Researcher: The target is the bacterial ribonuclease VapC: MSAEPWFVDTNVLVYIFDDDSPRKQKVARELLDEEADRIVLSTQVLSEFYVTVTRKLARPLSTDRAIEALDALCDLPIHTLGTEVVRLAVRRSARSQVSYWDALIIETALAAGATVLLTEDLQDGQKFGDLRVANPLLGRPT

The starting nanobody is: QVQLVESGGGLVQAGGSLRLSCAASGSIRNFLGLGWYRQAPGKQRELVAAIHINGDYEYADSVKGRFTLSRDNAKNTVYLQMNSLKPEDTAVYYCNVRRSGRYWGQGTQVTVSS

The two are predicted to dock like this:
């Protein structure tokens, strides 16, 4: 079945490796296992992922483990951030109450062609054009 | 793309053991997931054992304690040690690797006689 792309925010990927949050870990792991063929990421998400899993988890990954995980994630479609996405994000944050960093994720997901943005950090069900925000901890998007 | 070659299947009496092998054409350190599925005649393919991206192992309830998944990264090979085999374990066993897509071997038949 052809799948519409889902853009996954950094925190959702990080939960897969967060042994201190076993419920969130299970949800995120199952999302990756079951929906990988529709998942898209970005170069920013990969960068933030590496820093977070090596430096910010209560039980950080070793560099070797983080490199292995990163290399595996690079098998997914990866959107490279260009200057146009940055400019769109600046304009969105200037005209709305969305922070620049949230605007950047939104504009990146749109540029990657995603119809769903999976994140905890925005309101579940909120829409930005053809993009819908879904919190995967509240259930799978429809 | 990834090529997978399974071996080690065959006929064995109930209570016996088999070790399945799956040789991959590339590194198995960097897959999104690795494991084994099985399909009995007239049934849907089901998960048997998997290694997830975070390093956790998952086993179907029906095989826990009897089957052990392992890998040898230097040989790019995934193993399934199957002990205490039952007639219900009779199926075609498929190696599975997930990267940008799902890749399957041709399958190896396991038949457990009573």

How does it sit on the target?

Modeller: Every structure and outcome here is a computed prediction, with no laboratory measurement behind it. Numbering is sequential along each chain, not an antibody scheme.

Binder L32 in CDR1 and I53 in CDR2 cover a hydrophobic patch formed by target F17, L32, A72, L73 and L76. Around it, binder R29, R98 and R99 form salt bridges with target E68, D33 and D75, respectively, while binder D56 pairs with target R29.

Researcher: What does S100R in CDR3 do?

Modeller: It is a predicted gain. Serine only grazes target D75, whereas arginine reaches target D37, L76 and P77 and hydrogen-bonds to the D37 backbone. Binder R98 also gains a salt bridge with target D37. These additions apparently outweigh contacts lost by binder L32 and H52, and S100R joins the parent sequence.

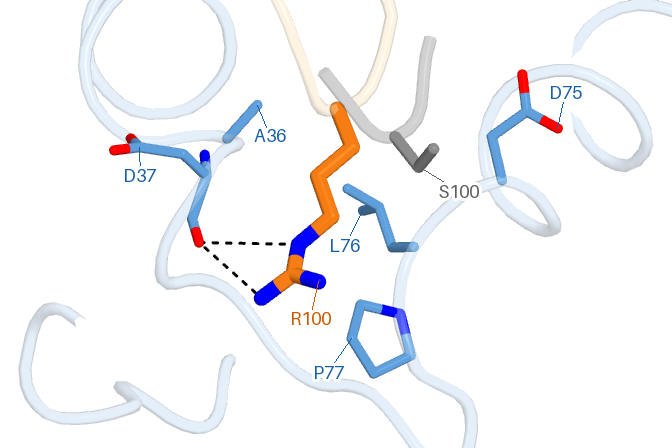
S100R beside target D37, L76 and P77, with the old side chain gray, the new one orange and target residues blue. Here and below, any dashes link polar atoms that lie close in one sampled model; the text goes by what most predictions agree on, which may be fewer bonds.

Researcher: What about F31S in CDR1?

Modeller: That is expected to hurt. Both side chains merely brush target A72, so direct contacts explain little. Binder N30 loses its contact with that alanine, suggesting that the ring may help shape the loop.

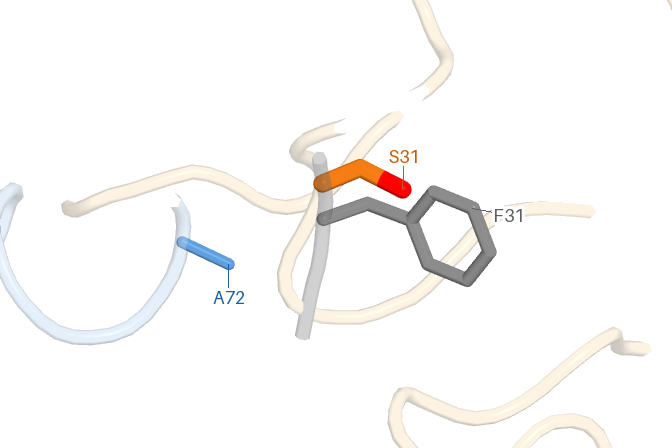
F31S beside target A72.

Researcher: And L32D, next along the binder?

Modeller: A large predicted loss. The leucine rests against target L32 and A72, but with aspartate no reliable binding arrangement emerges. Burying a carboxylate there would probably strip away its water without supplying a polar partner.

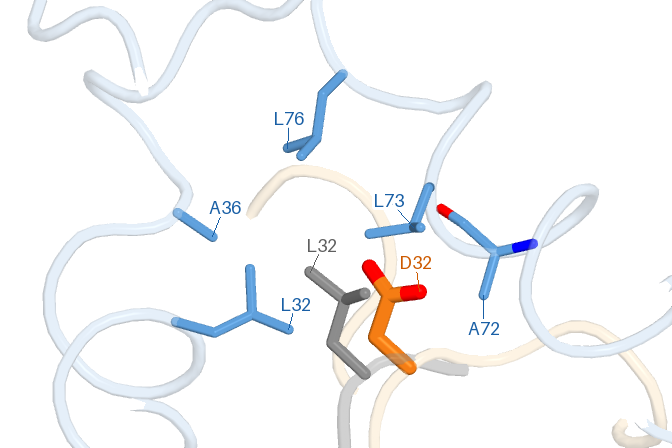
L32D laid onto the earlier design's pose, near target L32, A36, A72, L73 and L76.

Researcher: How does I53D fare in CDR2?

Modeller: It is expected to hurt badly. Isoleucine nestles among target F17, L32, A69, A72 and L73, while the aspartate design cannot be placed with confidence. A negative charge seems poorly suited to this nonpolar surface.

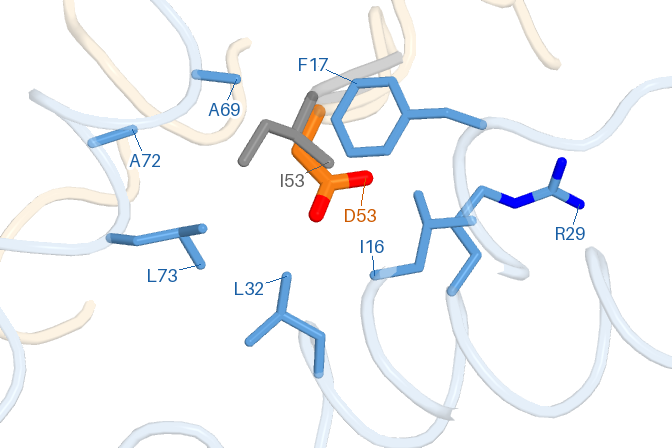
I53D laid onto the earlier design's pose, near target F17, L32, A69, A72 and L73.

Researcher: What happens with R102L in CDR3?

Modeller: The predicted loss is large. Arginine holds target D33 through a salt bridge and a hydrogen bond to its backbone. Leucine can form neither and finds no lasting contact, so this acidic edge appears to favor a positive hydrogen-bond donor.

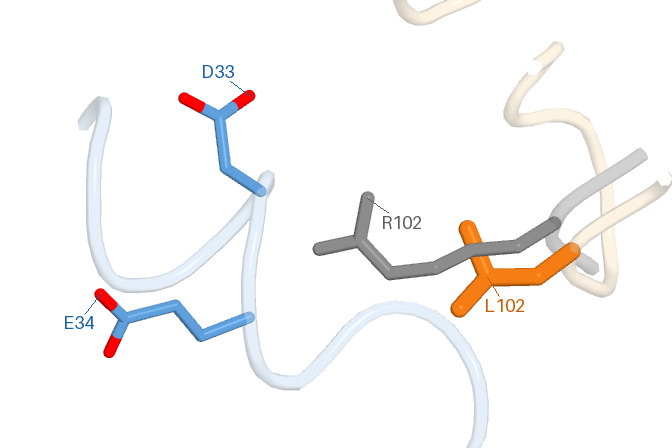
R102L beside target D33 and E34.

Researcher: What about I53K?

Modeller: This brings a large predicted loss. Isoleucine's packing around target F17 and L73 gives way to an uncertain placement of the whole binder. Since both charges fare badly, the likely requirement is a nonpolar side chain.

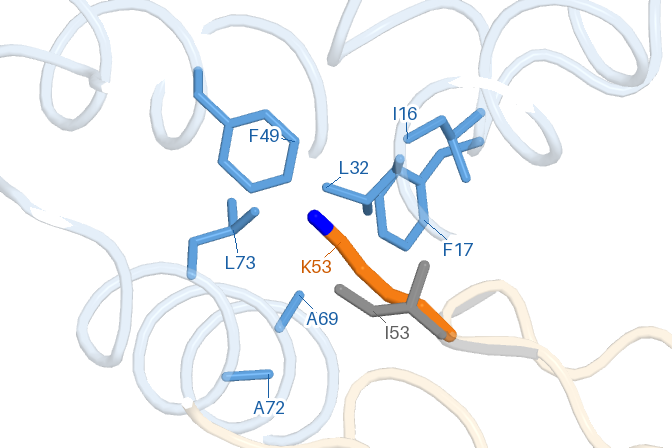
I53K laid onto the earlier design's pose, near target F17, L32, F49 and L73.

Researcher: And F31L?

Modeller: It is expected to hurt. Leucine, like phenylalanine, only skims target A72, and binder N30 loses its A72 contact, as it does with F31S. Hydrophobicity alone seems insufficient, and the ring's size or shape may matter.

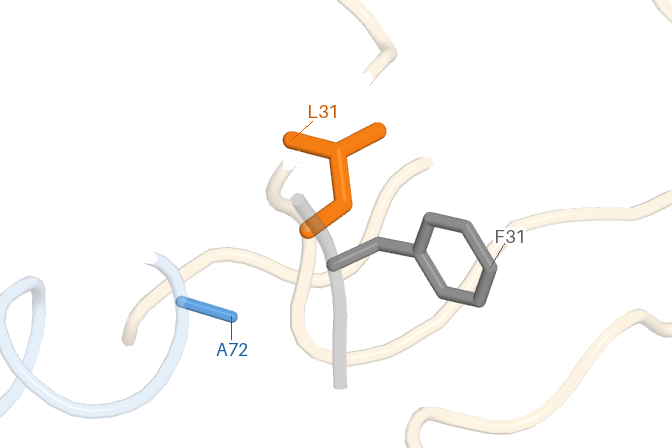
F31L beside target A72.

Researcher: How does R100Y compare with the parent sequence?

Modeller: It comes out as a predicted loss. Tyrosine still lies against target D37, L76 and P77 but lacks arginine's hydrogen bond to the D37 backbone. Salt bridges from binder R29 and D56 also disappear, so the cost may extend beyond this position.

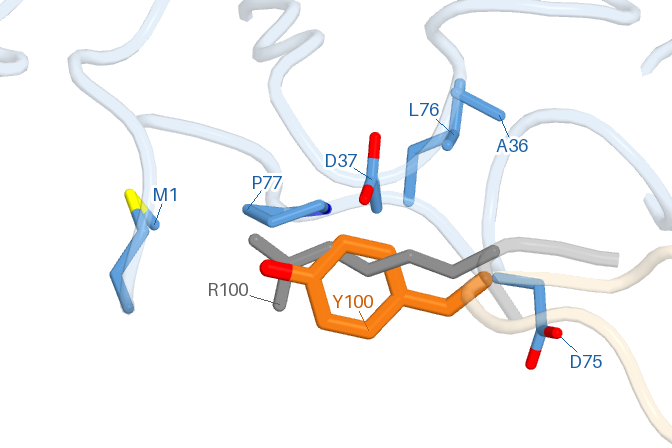
R100Y beside target D37, L76 and P77.

Researcher: And R100K?

Modeller: That is also expected to hurt. Of arginine's contacts, lysine keeps only target P77, and binder R29 and R102 lose salt bridges. With the charge unchanged, arginine's reach and broad hydrogen-bonding tip are the likelier advantage. R100 stays.

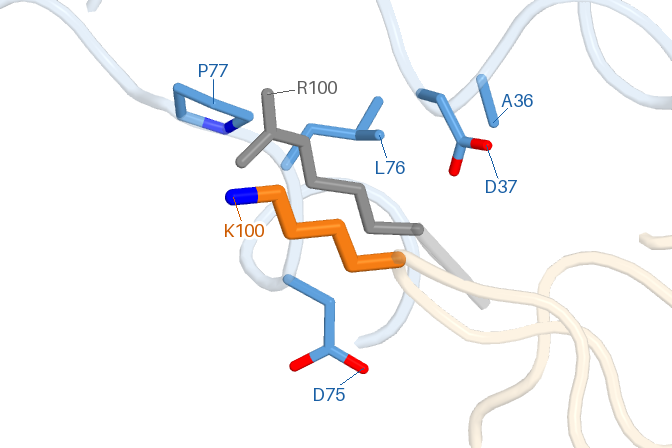
R100K beside target D37, L76 and P77.

Researcher: What does N54H do in CDR2?

Modeller: It gives a large predicted loss. Asparagine touches target I16 and F17, hydrogen-bonds to the I16 backbone, and bonds to target R65 through its own backbone. Histidine keeps the packing but trades those bonds for one to target R29. Binder H52 and I53 lose packing against target R29 and L32, respectively, so the larger ring may disturb its neighbors despite new polar contacts elsewhere.

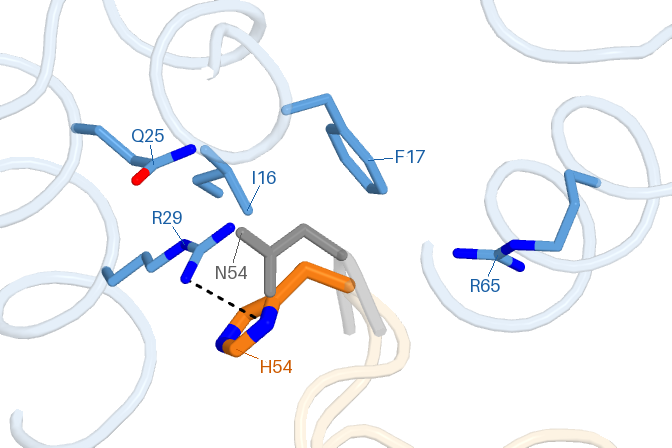
N54H among target I16, F17, R29 and R65.

Researcher: What about L32F in CDR1?

Modeller: This is expected to help. Leucine touches target L32 and A72, and phenylalanine extends that to A36, L73 and L76, probably filling the hydrophobic patch more completely. Although binder D56 loses its salt bridge, the parent sequence becomes S100R+L32F.

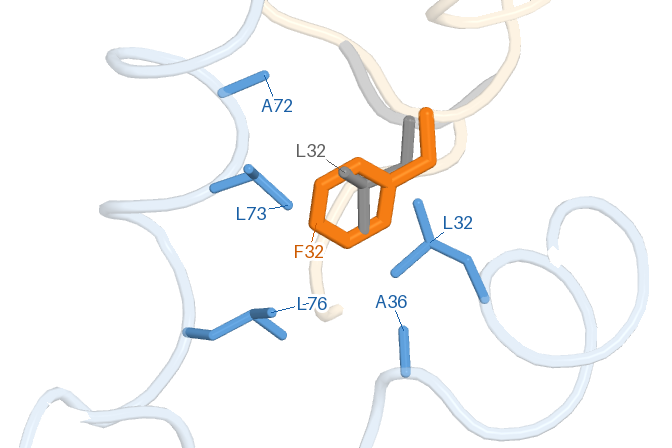
L32F among target L32, A36, A72, L73 and L76.

Researcher: And G33K beside it?

Modeller: A predicted gain. Glycine has no stable contact, whereas lysine lies against target D33 and forms a salt bridge, a plausible source of the benefit. Binder D56 recovers its salt bridge, though R100 loses its hydrogen bond to target D37. The parent sequence is now S100R+L32F+G33K.

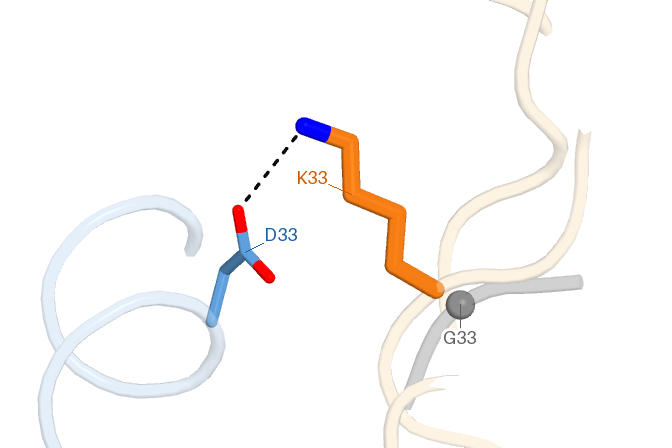
G33K beside target D33.

Researcher: How does N30H fare in the same loop?

Modeller: The prediction is essentially unchanged. Both residues rest against target D71 and A72, so the ring appears to add nothing. The parent sequence keeps N30.

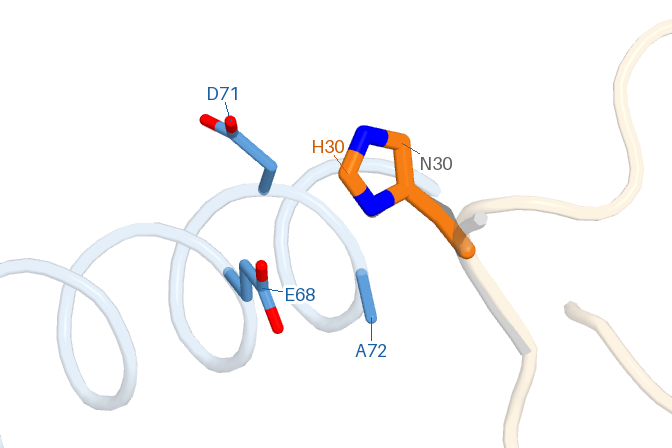
N30H beside target E68, D71 and A72.

Researcher: What about R99Q in CDR3?

Modeller: It is expected to be neutral and is not carried forward. In this parent sequence, arginine only brushes target A36 and D75, as does glutamine. The starting design's salt bridge is already absent, which may be why the charge is dispensable.

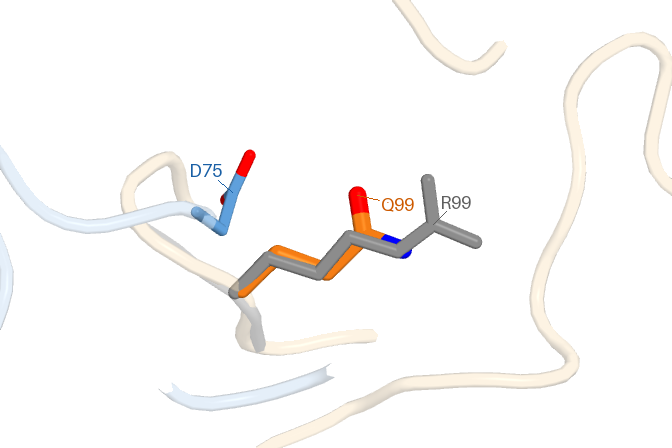
R99Q beside target D75.

Researcher: And N54S?

Modeller: Neither a gain nor a loss is predicted, so N54 stays. Serine gives up target I16, keeps F17 and the backbone bond to R65, and adds a hydrogen bond to target R29. The I16 bond thus looks replaceable, which points toward bulk as histidine's problem.

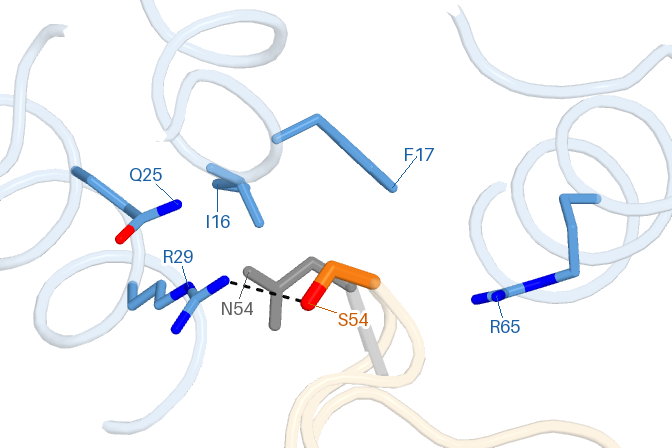
N54S among target I16, F17, R29 and R65.

Researcher: What does H52Y do in CDR2?

Modeller: It makes little predicted difference. Either ring lies against target R29, and tyrosine's hydroxyl finds no new partner. H52 is retained.

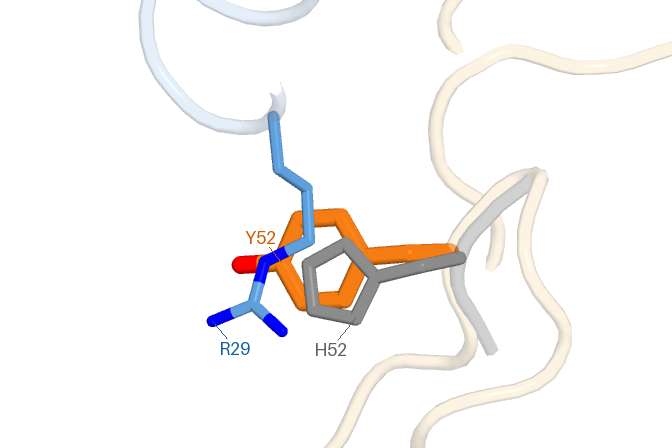
H52Y beside target R29.

Researcher: Which design is best overall?

Modeller: S100R+L32F+G33K, a large predicted gain over the start, with a confidently modelled interface. Its sequence is: QVQLVESGGGLVQAGGSLRLSCAASGSIRNFFKLGWYRQAPGKQRELVAAIHINGDYEYADSVKGRFTLSRDNAKNTVYLQMNSLKPEDTAVYYCNVRRRGRYWGQGTQVTVSS

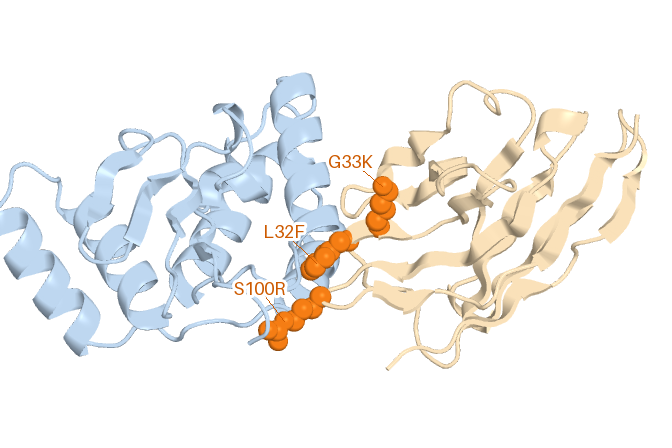
The final complex, with the target pale blue, the binder pale orange and the side chains from S100R+L32F+G33K as orange spheres.

Researcher: So what does this target want from a binder?

Modeller: The predictions favor a hydrophobic center with positive charges along its acidic edge. Binder F32 and I53 cover the patch around target F17, L32, A72 and L76, with phenylalanine preferred to leucine at 32. Binder K33, R98 and R102 engage target D33 and its neighbors, although no mutation tests R98. At binder 100, beside target D75 to P77, arginine is favored over serine, tyrosine and lysine.

On the binder, the predictions also favor keeping F31, despite its scant contact, and a compact polar residue, asparagine or serine, at 54. Positions 30, 52 and 99 each tolerate the one mutation tried. The changes most worth avoiding are aspartate at 32, either charge at 53, histidine at 54 and leucine in place of R102.